# Interface mutations in a nanobody designed against MSS4

The starting design is a 122-residue nanobody that sits on the Saccharomycetaceae guanine nucleotide exchange factor MSS4, touching it through CDR2 and CDR3. All structures and binding outcomes here are computed estimates, and none has been measured.

Target sequence: MRAQCAFPGCHSAIIEITEPRTAQLPPDALESFQLMQRPDSKLGQFVIVDDVWDFDNIGVSKDLPNQSKPIEVSFNWNNKHYSVDRCIKYLICADCDRGPIGVVVHTKENQQLYILSLDSTSSK

Starting nanobody: QVQLVESGGGLVQAGGSLRLSCAASGLVSDIEAVGWFRQAPGKEREFVAAILRGFPPNYADSVKGRFTISRDNSKNTQYLQMNSLKPEDTAVYYCAAIGGGRVLREHNVEYWGQGTQVTVSS

Predicted structure:
Amino acid sequence: MRAQCAFPGCHSAIIEITEPRTAQLPPDALESFQLMQRPDSKLGQFVIVDDVWDFDNIGVSKDLPNQSKPIEVSFNWNNKHYSVDRCIKYLICADCDRGPIGVVVHTKENQQLYILSLDSTSSK
Amino acid sequence: QVQLVESGGGLVQAGGSLRLSCAASGLVSDIEAVGWFRQAPGKEREFVAAILRGFPPNYADSVKGRFTISRDNSKNTQYLQMNSLKPEDTAVYYCAAIGGGRVLREHNVEYWGQGTQVTVSS
Repeated sequence: MRAQCAFPGCHSAIIEITEPRTAQLPPDALESFQLMQRPDSKLGQFVIVDDVWDFDNIGVSKDLPNQSKPIEVSFNWNNKHYSVDRCIKYLICADCDRGPIGVVVHTKENQQLYILSLDSTSSK
Repeated sequence: QVQLVESGGGLVQAGGSLRLSCAASGLVSDIEAVGWFRQAPGKEREFVAAILRGFPPNYADSVKGRFTISRDNSKNTQYLQMNSLKPEDTAVYYCAAIGGGRVLREHNVEYWGQGTQVTVSS
């Protein structure tokens, strides 16, 4: 199963969805990250990777400005606990530039992670 | 509207080093991802290395630890430092680029250089 762009006329393949890559995030993570949401989608599931080159096809925005408002999102992934420190960039569809469909984050554990929303994409 | 010109190829003995350069000209302000592919005679073109601005570089397994890709944004030039060269590194090396912030793959390359020959003798 593969995440793909949900926008009509695009359907760009983004990344293979595998159990090691998936995580459940808090119910309000999508709003906290300010991501688009497909109609009818409330999965709360995300794909997480620690290397941008794991995506088959992905675009990134310019750097987001620093914000004083904290982002209160924590999750477990690969038997480790992570807390978001800040969002650095959005993830967008590389082919149509639509989104945002995910975020690039710096965590309080001092890692950069790439978090793709499965409520912002479709699957095939 | 973007032109890529490779240089620095040549003949080198196994175990030696070589540095390739790729200068970009034209509407270069939109170029966020650059990289290198190579093609040996009778083989398909294969990925070597790439940079997406702001991210660690990516390398093919066959060159990890031996090759280093870098970029000088002020000169719109990328480099491939090739160390510990082997005869199997013999190929035409192509510079590649794509506009926007995208991970570089052969299928999405927008601009190709003309290629520069690298020959590694035993």

Numbering is sequential along each chain rather than by an antibody scheme, and residues belong to the nanobody unless marked as the target's.

In CDR2, Ala50, Leu52 and Asn58 lie against Trp53, in a helix of the target, and Pro56 makes a backbone hydrogen bond to it. Phe55 rests on target Val52, Val60, Lys89 and Tyr114. In CDR3, Gly101 and Val103 form backbone-to-backbone hydrogen bonds with the target's loop residues Val60 and Ile58, respectively, while Val103 also packs against target Val52, Trp53 and Ile58. Arg102 hydrogen-bonds to the target backbone at Ala94, and Arg105 does so at Trp53 and Phe55.

Each step mutates the best design so far and is compared with it.

## Leu104→Glu + Arg105→Phe + Asn108→Ser

Computed binding goes down sharply with these CDR3 mutations, and the complex has no reliable pose. Leu104 and Asn108 only graze target Trp53 and Asn57, respectively. Phenylalanine cannot supply Arg105's side-chain hydrogen bonds, a plausible cost, though the mutations are not tested separately.

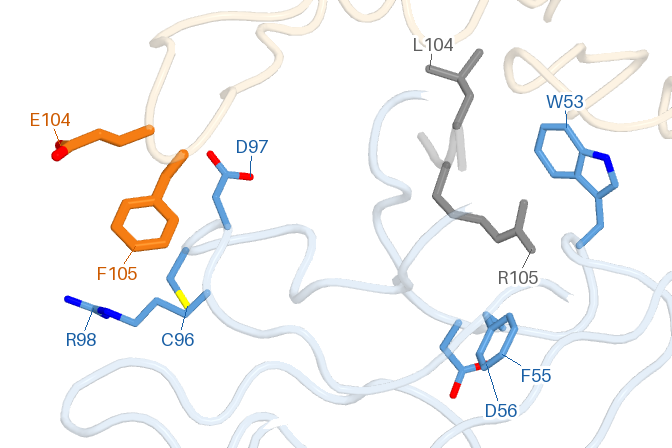
Arg105→Phe + Leu104→Glu overlaid on the earlier pose near target Trp53, Phe55 and Asp97, with old side chains gray, new ones orange and target residues blue. Each close-up shows one of several predicted models, with close polar atoms joined by dashes; only those that persist from model to model count as bonds in the text.

## Asn108→Glu

This variant scores far below the starting design and cannot be placed with confidence. Asn108 has little contact to lose, so the added charge is the likelier problem: glutamate may be repelled by nearby target Asp95.

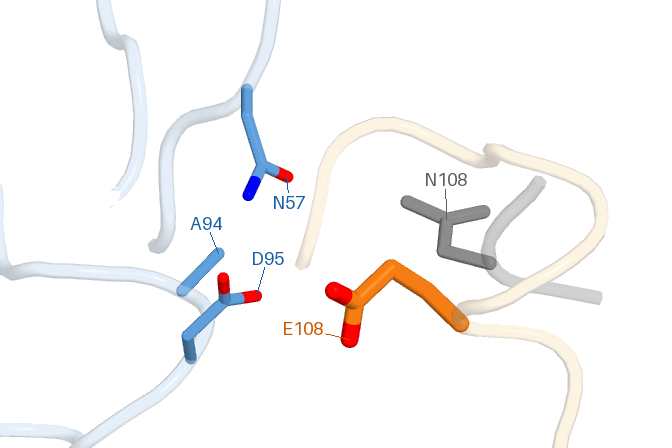
Asn108→Glu with target Asn57, Ala94 and Asp95.

## Phe55→Trp + Pro56→Leu + Arg102→Gly

The calculation strongly disfavors this combination and finds no dependable pose. Tryptophan may crowd Phe55's site, leucine removes proline's constraint on CDR2, and glycine deletes the side chain that reaches target Ala94. Any of these could be responsible.

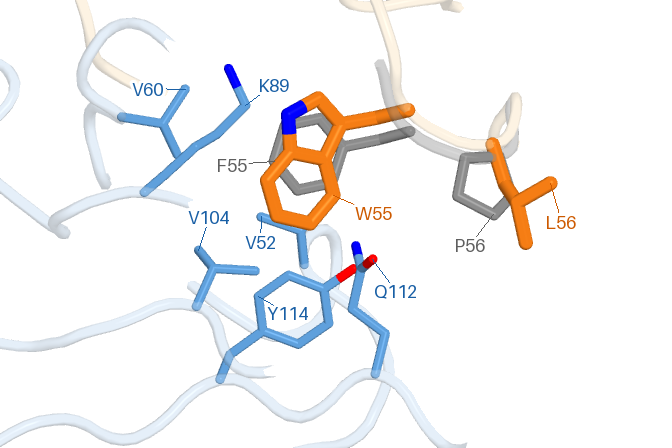
Phe55→Trp + Pro56→Leu overlaid on the earlier pose near target Val52, Val60, Lys89 and Tyr114.

## Arg102→Lys + His107→Tyr + Asn108→Arg

Computed binding goes up, and all three CDR3 mutations are carried forward. Lys102 retains the hydrogen bond to the target's Ala94 backbone, packs against that residue and adds a salt bridge to target Asp97. Where His107 and Asn108 only brush target Asn57, Tyr107 and Arg108 hydrogen-bond to it. Arg108 also packs against target Ala94, bonds to its backbone and forms a salt bridge with target Asp95.

Positive side chains appear to suit this acidic loop, but the gain belongs to the set as a whole.

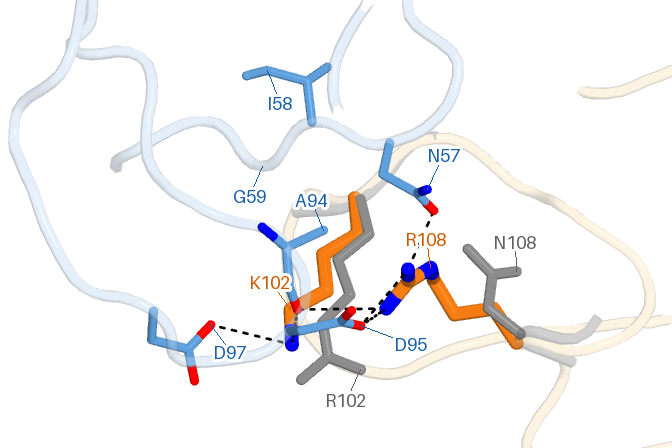
Arg102→Lys + Asn108→Arg with target Asn57, Ala94, Asp95 and Asp97.

## Val103→Leu

The leucine variant scores above the best design so far and replaces it. Position 103 keeps its backbone pairing with target Ile58 and its packing on target Trp53 and Ile58, while trading contact with target Asn57 for target Val52 and Phe55. The longer side chain probably fills this hydrophobic patch better. The gain comes even though Arg108 loses its hydrogen bond to the target's Ala94 backbone.

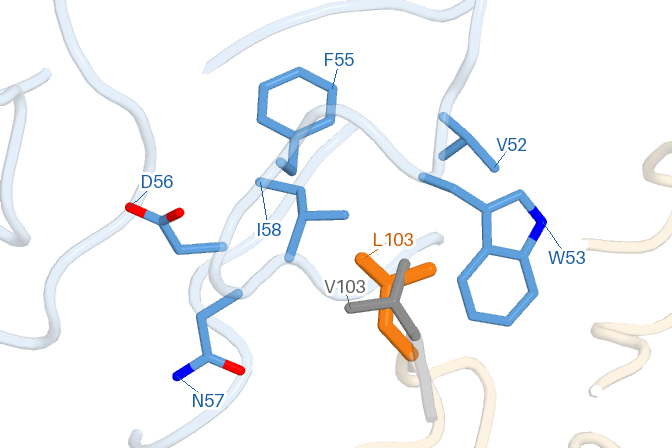
Val103→Leu with target Val52, Trp53, Phe55 and Ile58.

## Lys102→Arg

Restoring arginine sends computed binding steeply down, with no convincing pose. The charge is unchanged, so the broader guanidinium group may fit less well between target Ala94 and Asp97. Arginine does occupy this position in the starting complex, however, and the contacts do not explain so large a drop.

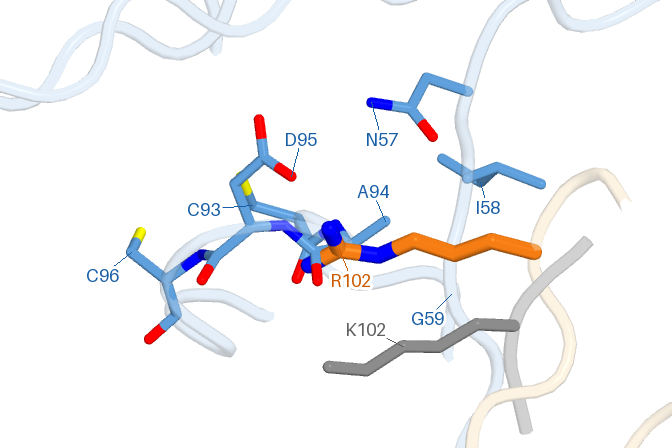
Lys102→Arg overlaid on the earlier pose near target Ile58, Ala94 and Asp95.

## Tyr107→Met

Methionine is heavily disfavored by the calculation, and the pose becomes uncertain. It has neither tyrosine's rigid ring nor its hydroxyl, which suggests that the ring's shape, the hydrogen bond to target Asn57, or both help seat CDR3.

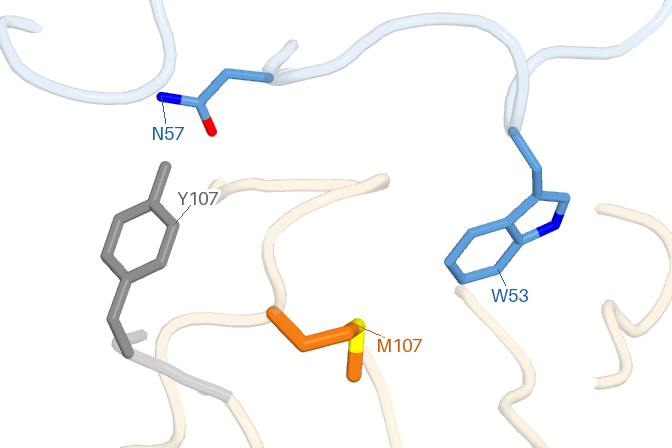
Tyr107→Met overlaid on the earlier pose near target Trp53 and Asn57.

## Ala50→Leu + Leu52→Val + Asn58→Trp

These CDR2 mutations score well below the best design so far, leaving no trustworthy pose. All three original residues lie against target Trp53. Added bulk at 50 and 58 may leave too little room for its ring, although the shorter side chain at 52 could also contribute.

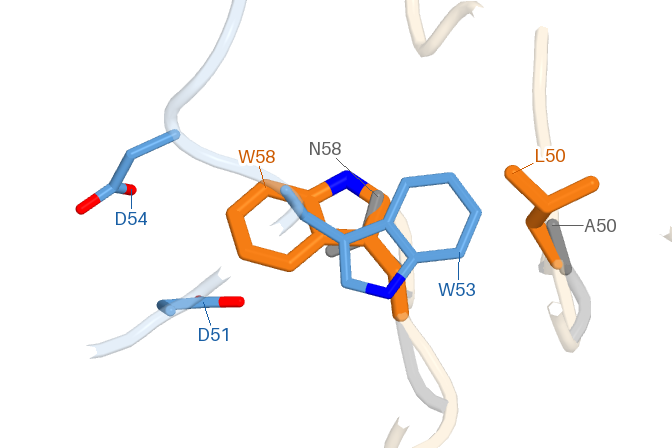
Asn58→Trp + Ala50→Leu overlaid on the earlier pose near target Asp51, Trp53 and Asp54.

## Lys102→Ile + Leu103→Val + Arg108→Met

Computed binding falls a long way, and the nanobody is not reliably placed. Uncharged isoleucine and methionine cannot form the salt bridges to target Asp97 and Asp95, and valine undoes the favorable extension at 103. Their separate costs are unknown.

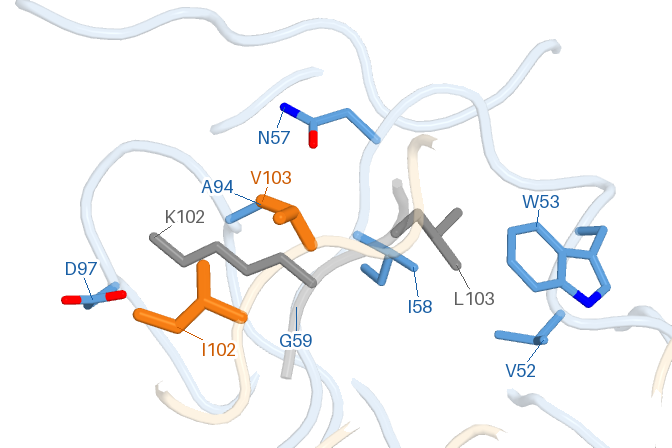
Leu103→Val + Lys102→Ile with target Val52, Trp53, Ile58, Ala94 and Asp97.

## Leu52→Val + Leu104→Val + Arg108→Tyr

The calculation disfavors this set by a wide margin and yields no firm pose. Target Trp53 meets Leu52 directly and Leu104 lightly, so shortening both may loosen its surroundings. Tyrosine at 108 also gives up the charge that pairs with target Asp95, and the effects cannot be separated.

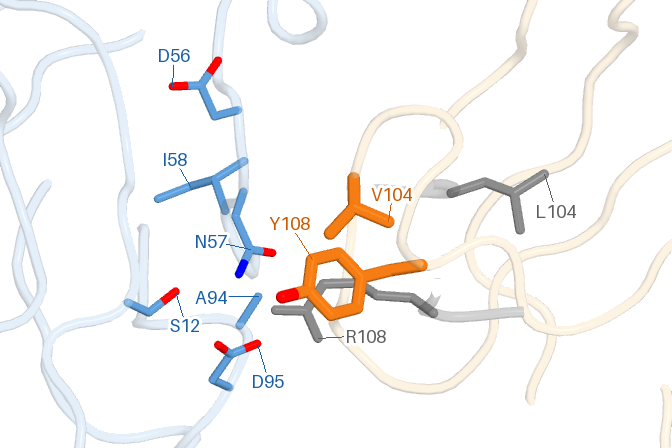
Arg108→Tyr + Leu104→Val with target Asn57, Ala94 and Asp95.

## Phe55→Trp + Gly101→His + Arg105→Val

This variant scores far lower and lacks a credible pose. Tryptophan again enlarges the ring facing target Val52, Val60 and Tyr114. Histidine adds a side chain where Gly101 pairs with the backbone of target Val60, and valine cannot replace Arg105's hydrogen bonds, now made to the target backbone at Phe55 and Asp56. Each is a possible cause.

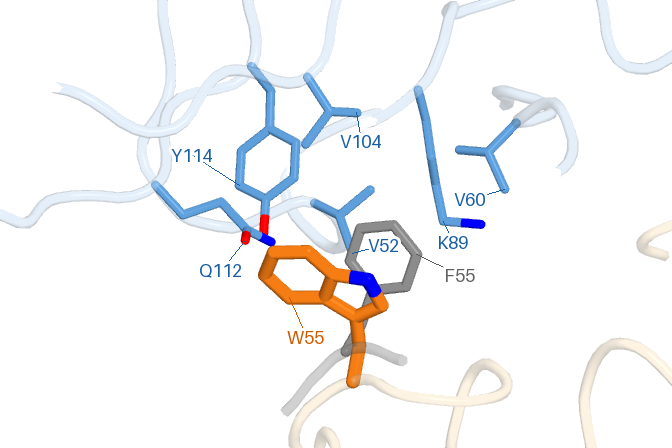
Phe55→Trp overlaid on the earlier pose near target Val52, Val60, Lys89 and Tyr114.

## Leu52→Gly + Phe55→Trp + Leu103→Gly

Computed binding drops heavily, with the placement unresolved. The glycines remove both leucine side chains that meet target Trp53, which probably hollows out the interface and loosens the loops. Tryptophan at 55 recurs in disfavored variants, but always alongside other mutations, so its own effect stays uncertain.

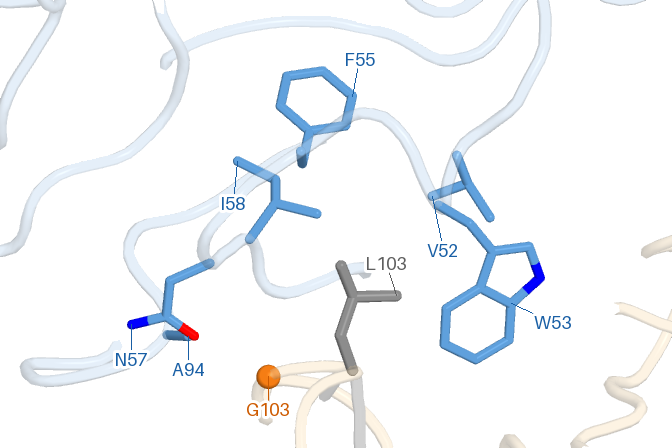
Leu103→Gly with target Val52, Trp53, Phe55 and Ile58.

## Gly99→Glu

The calculation favors this CDR3 mutation, and it joins the best design so far. Neither glycine nor glutamate touches the target consistently, so direct contacts do not account for the gain. Replacing a flexible glycine might steady the loop, but this is conjecture.

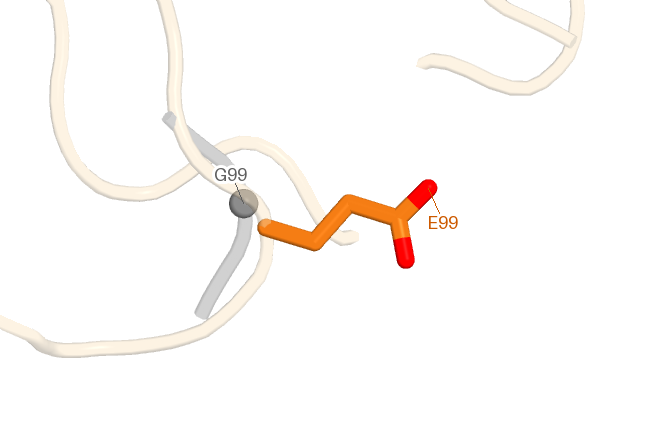
Gly99→Glu, with no target residue close enough to be drawn.

## Arg108→Asn

Computed binding is essentially unchanged, and Arg108 stays. Asparagine loses the hydrogen bond to target Asn57 and the salt bridge to target Asp95, making no lasting contact of its own. Tyr107 gains packing against target Asn57, which may compensate. Arginine's contacts thus look dispensable in this background, and the earlier penalty for glutamate fits an intolerance of negative charge better than a need for positive charge.

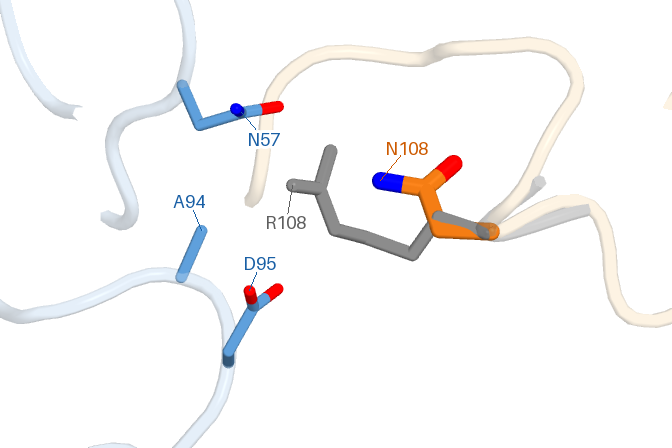
Arg108→Asn with target Asn57, Ala94 and Asp95.

## Lys102→Arg + Leu103→Val + Arg108→Asn

Together these reversions score far below the best design so far. Arg102 still packs against target Ala94 but lacks lysine's hydrogen bond to it and the salt bridge to target Asp97. Val103 keeps its backbone pairing and most of its packing but no longer reaches target Phe55, and Asn108 merely skims target Asn57. New contacts with target Trp53, from Leu52 and Arg105, do not make up the difference. Since Arg108→Asn alone is about neutral, positions 102 and 103 are the likelier sources of the loss.

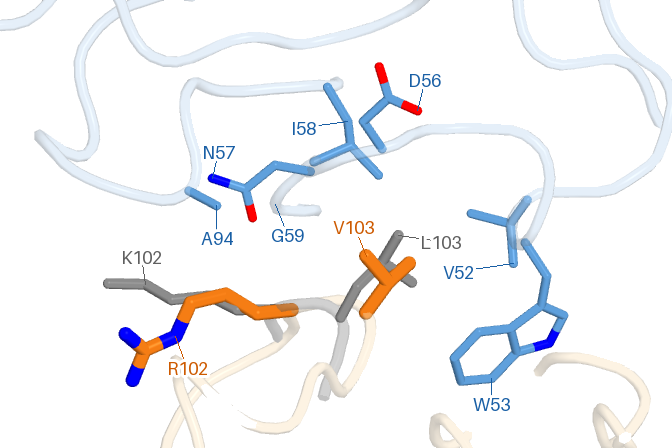
Leu103→Val + Lys102→Arg with target Val52, Trp53, Ile58 and Ala94.

## Lys102→Arg with Glu99 present

Computed binding goes down, though less steeply than for this mutation before Glu99 was added. Arginine keeps the packing on target Ala94 and the salt bridge to target Asp97 but loses the hydrogen bond to the Ala94 backbone. Lysine's compact amino group seems better able to make both polar contacts at once.

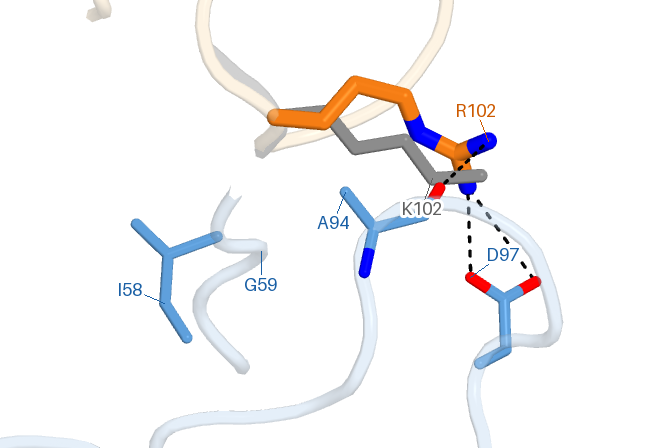
Lys102→Arg with target Ile58, Gly59, Ala94 and Asp97.

## Ala50→Trp

Tryptophan at 50 is strongly disfavored by the calculation, which settles on no clear pose. Alanine's methyl group already touches target Trp53, so a large ring probably competes for the same space. This agrees with the earlier loss in the set containing Ala50→Leu.

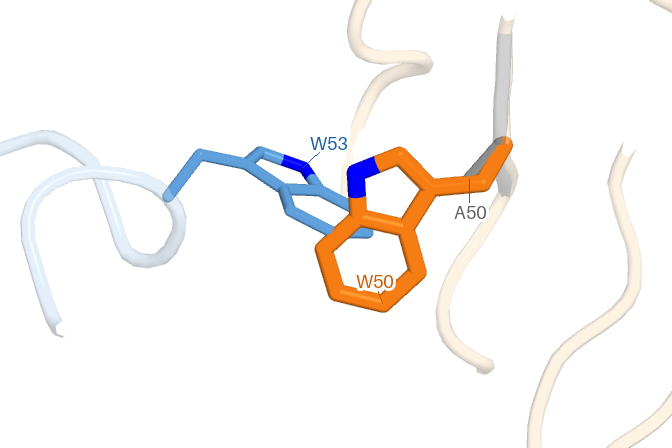
Ala50→Trp overlaid on the earlier pose beside target Trp53.

## Ala50→Ile + Leu52→Trp + Leu103→Phe

This combination scores far lower and has no well-defined pose. All three side chains grow around target Trp53, including at position 52, where leucine now only grazes target Trp53 and Val60. Overcrowding is a reasonable inference, but it cannot be pinned on one position.

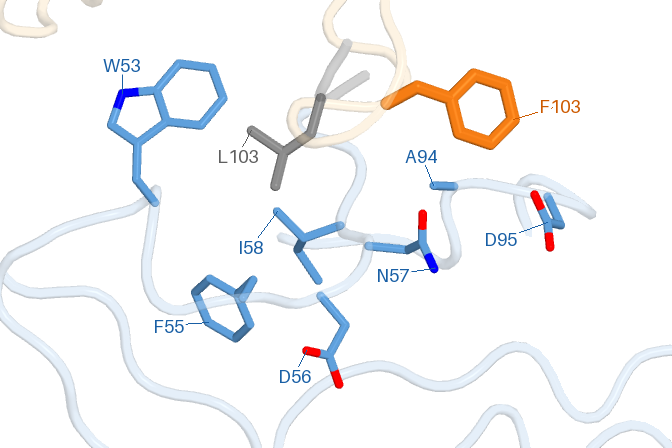
Leu103→Phe with target Trp53, Phe55, Asn57 and Ile58.

## The final design

The best design overall carries Gly99→Glu + Arg102→Lys + Val103→Leu + His107→Tyr + Asn108→Arg, all in CDR3.

Final nanobody: QVQLVESGGGLVQAGGSLRLSCAASGLVSDIEAVGWFRQAPGKEREFVAAILRGFPPNYADSVKGRFTISRDNSKNTQYLQMNSLKPEDTAVYYCAAIEGGKLLREYRVEYWGQGTQVTVSS

Its computed binding is far above that of the starting design, although the predicted interface is only moderately confident. In this model, Tyr107 hydrogen-bonds to target Asp95 as well as Asn57, and Glu32 in CDR1 forms a salt bridge with target Lys62.

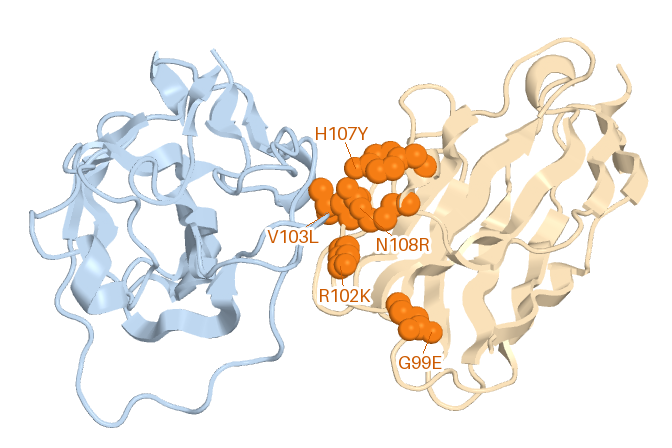
The whole final complex, with the target pale blue, the nanobody pale orange and side chains that differ from the start as orange spheres.

## What this target wants from a binder

The predictions favor a close hydrophobic fit around target Val52, Trp53, Phe55 and Ile58, with leucine preferred over valine at nanobody position 103 and a small residue at 50. They also retain Phe55 against target Val60 and Tyr114, Pro56 and Asn58 beside target Trp53, the backbone pairing of Gly101 and Leu103, and Arg105's hydrogen bonds. Positions 55, 56, 58, 101 and 105 are never mutated alone, so their individual needs are less certain.

On the polar side, the predictions favor lysine at 102 to link target Ala94 and Asp97, and tyrosine at 107 to hydrogen-bond to target Asn57. Position 108 accepts arginine or asparagine, and glutamate is preferred over glycine at 99 despite having no steady contact.

The predictions argue against added bulk beside target Trp53, negative charge at 108 near target Asp95, methionine at 107, and treating arginine as interchangeable with lysine at 102.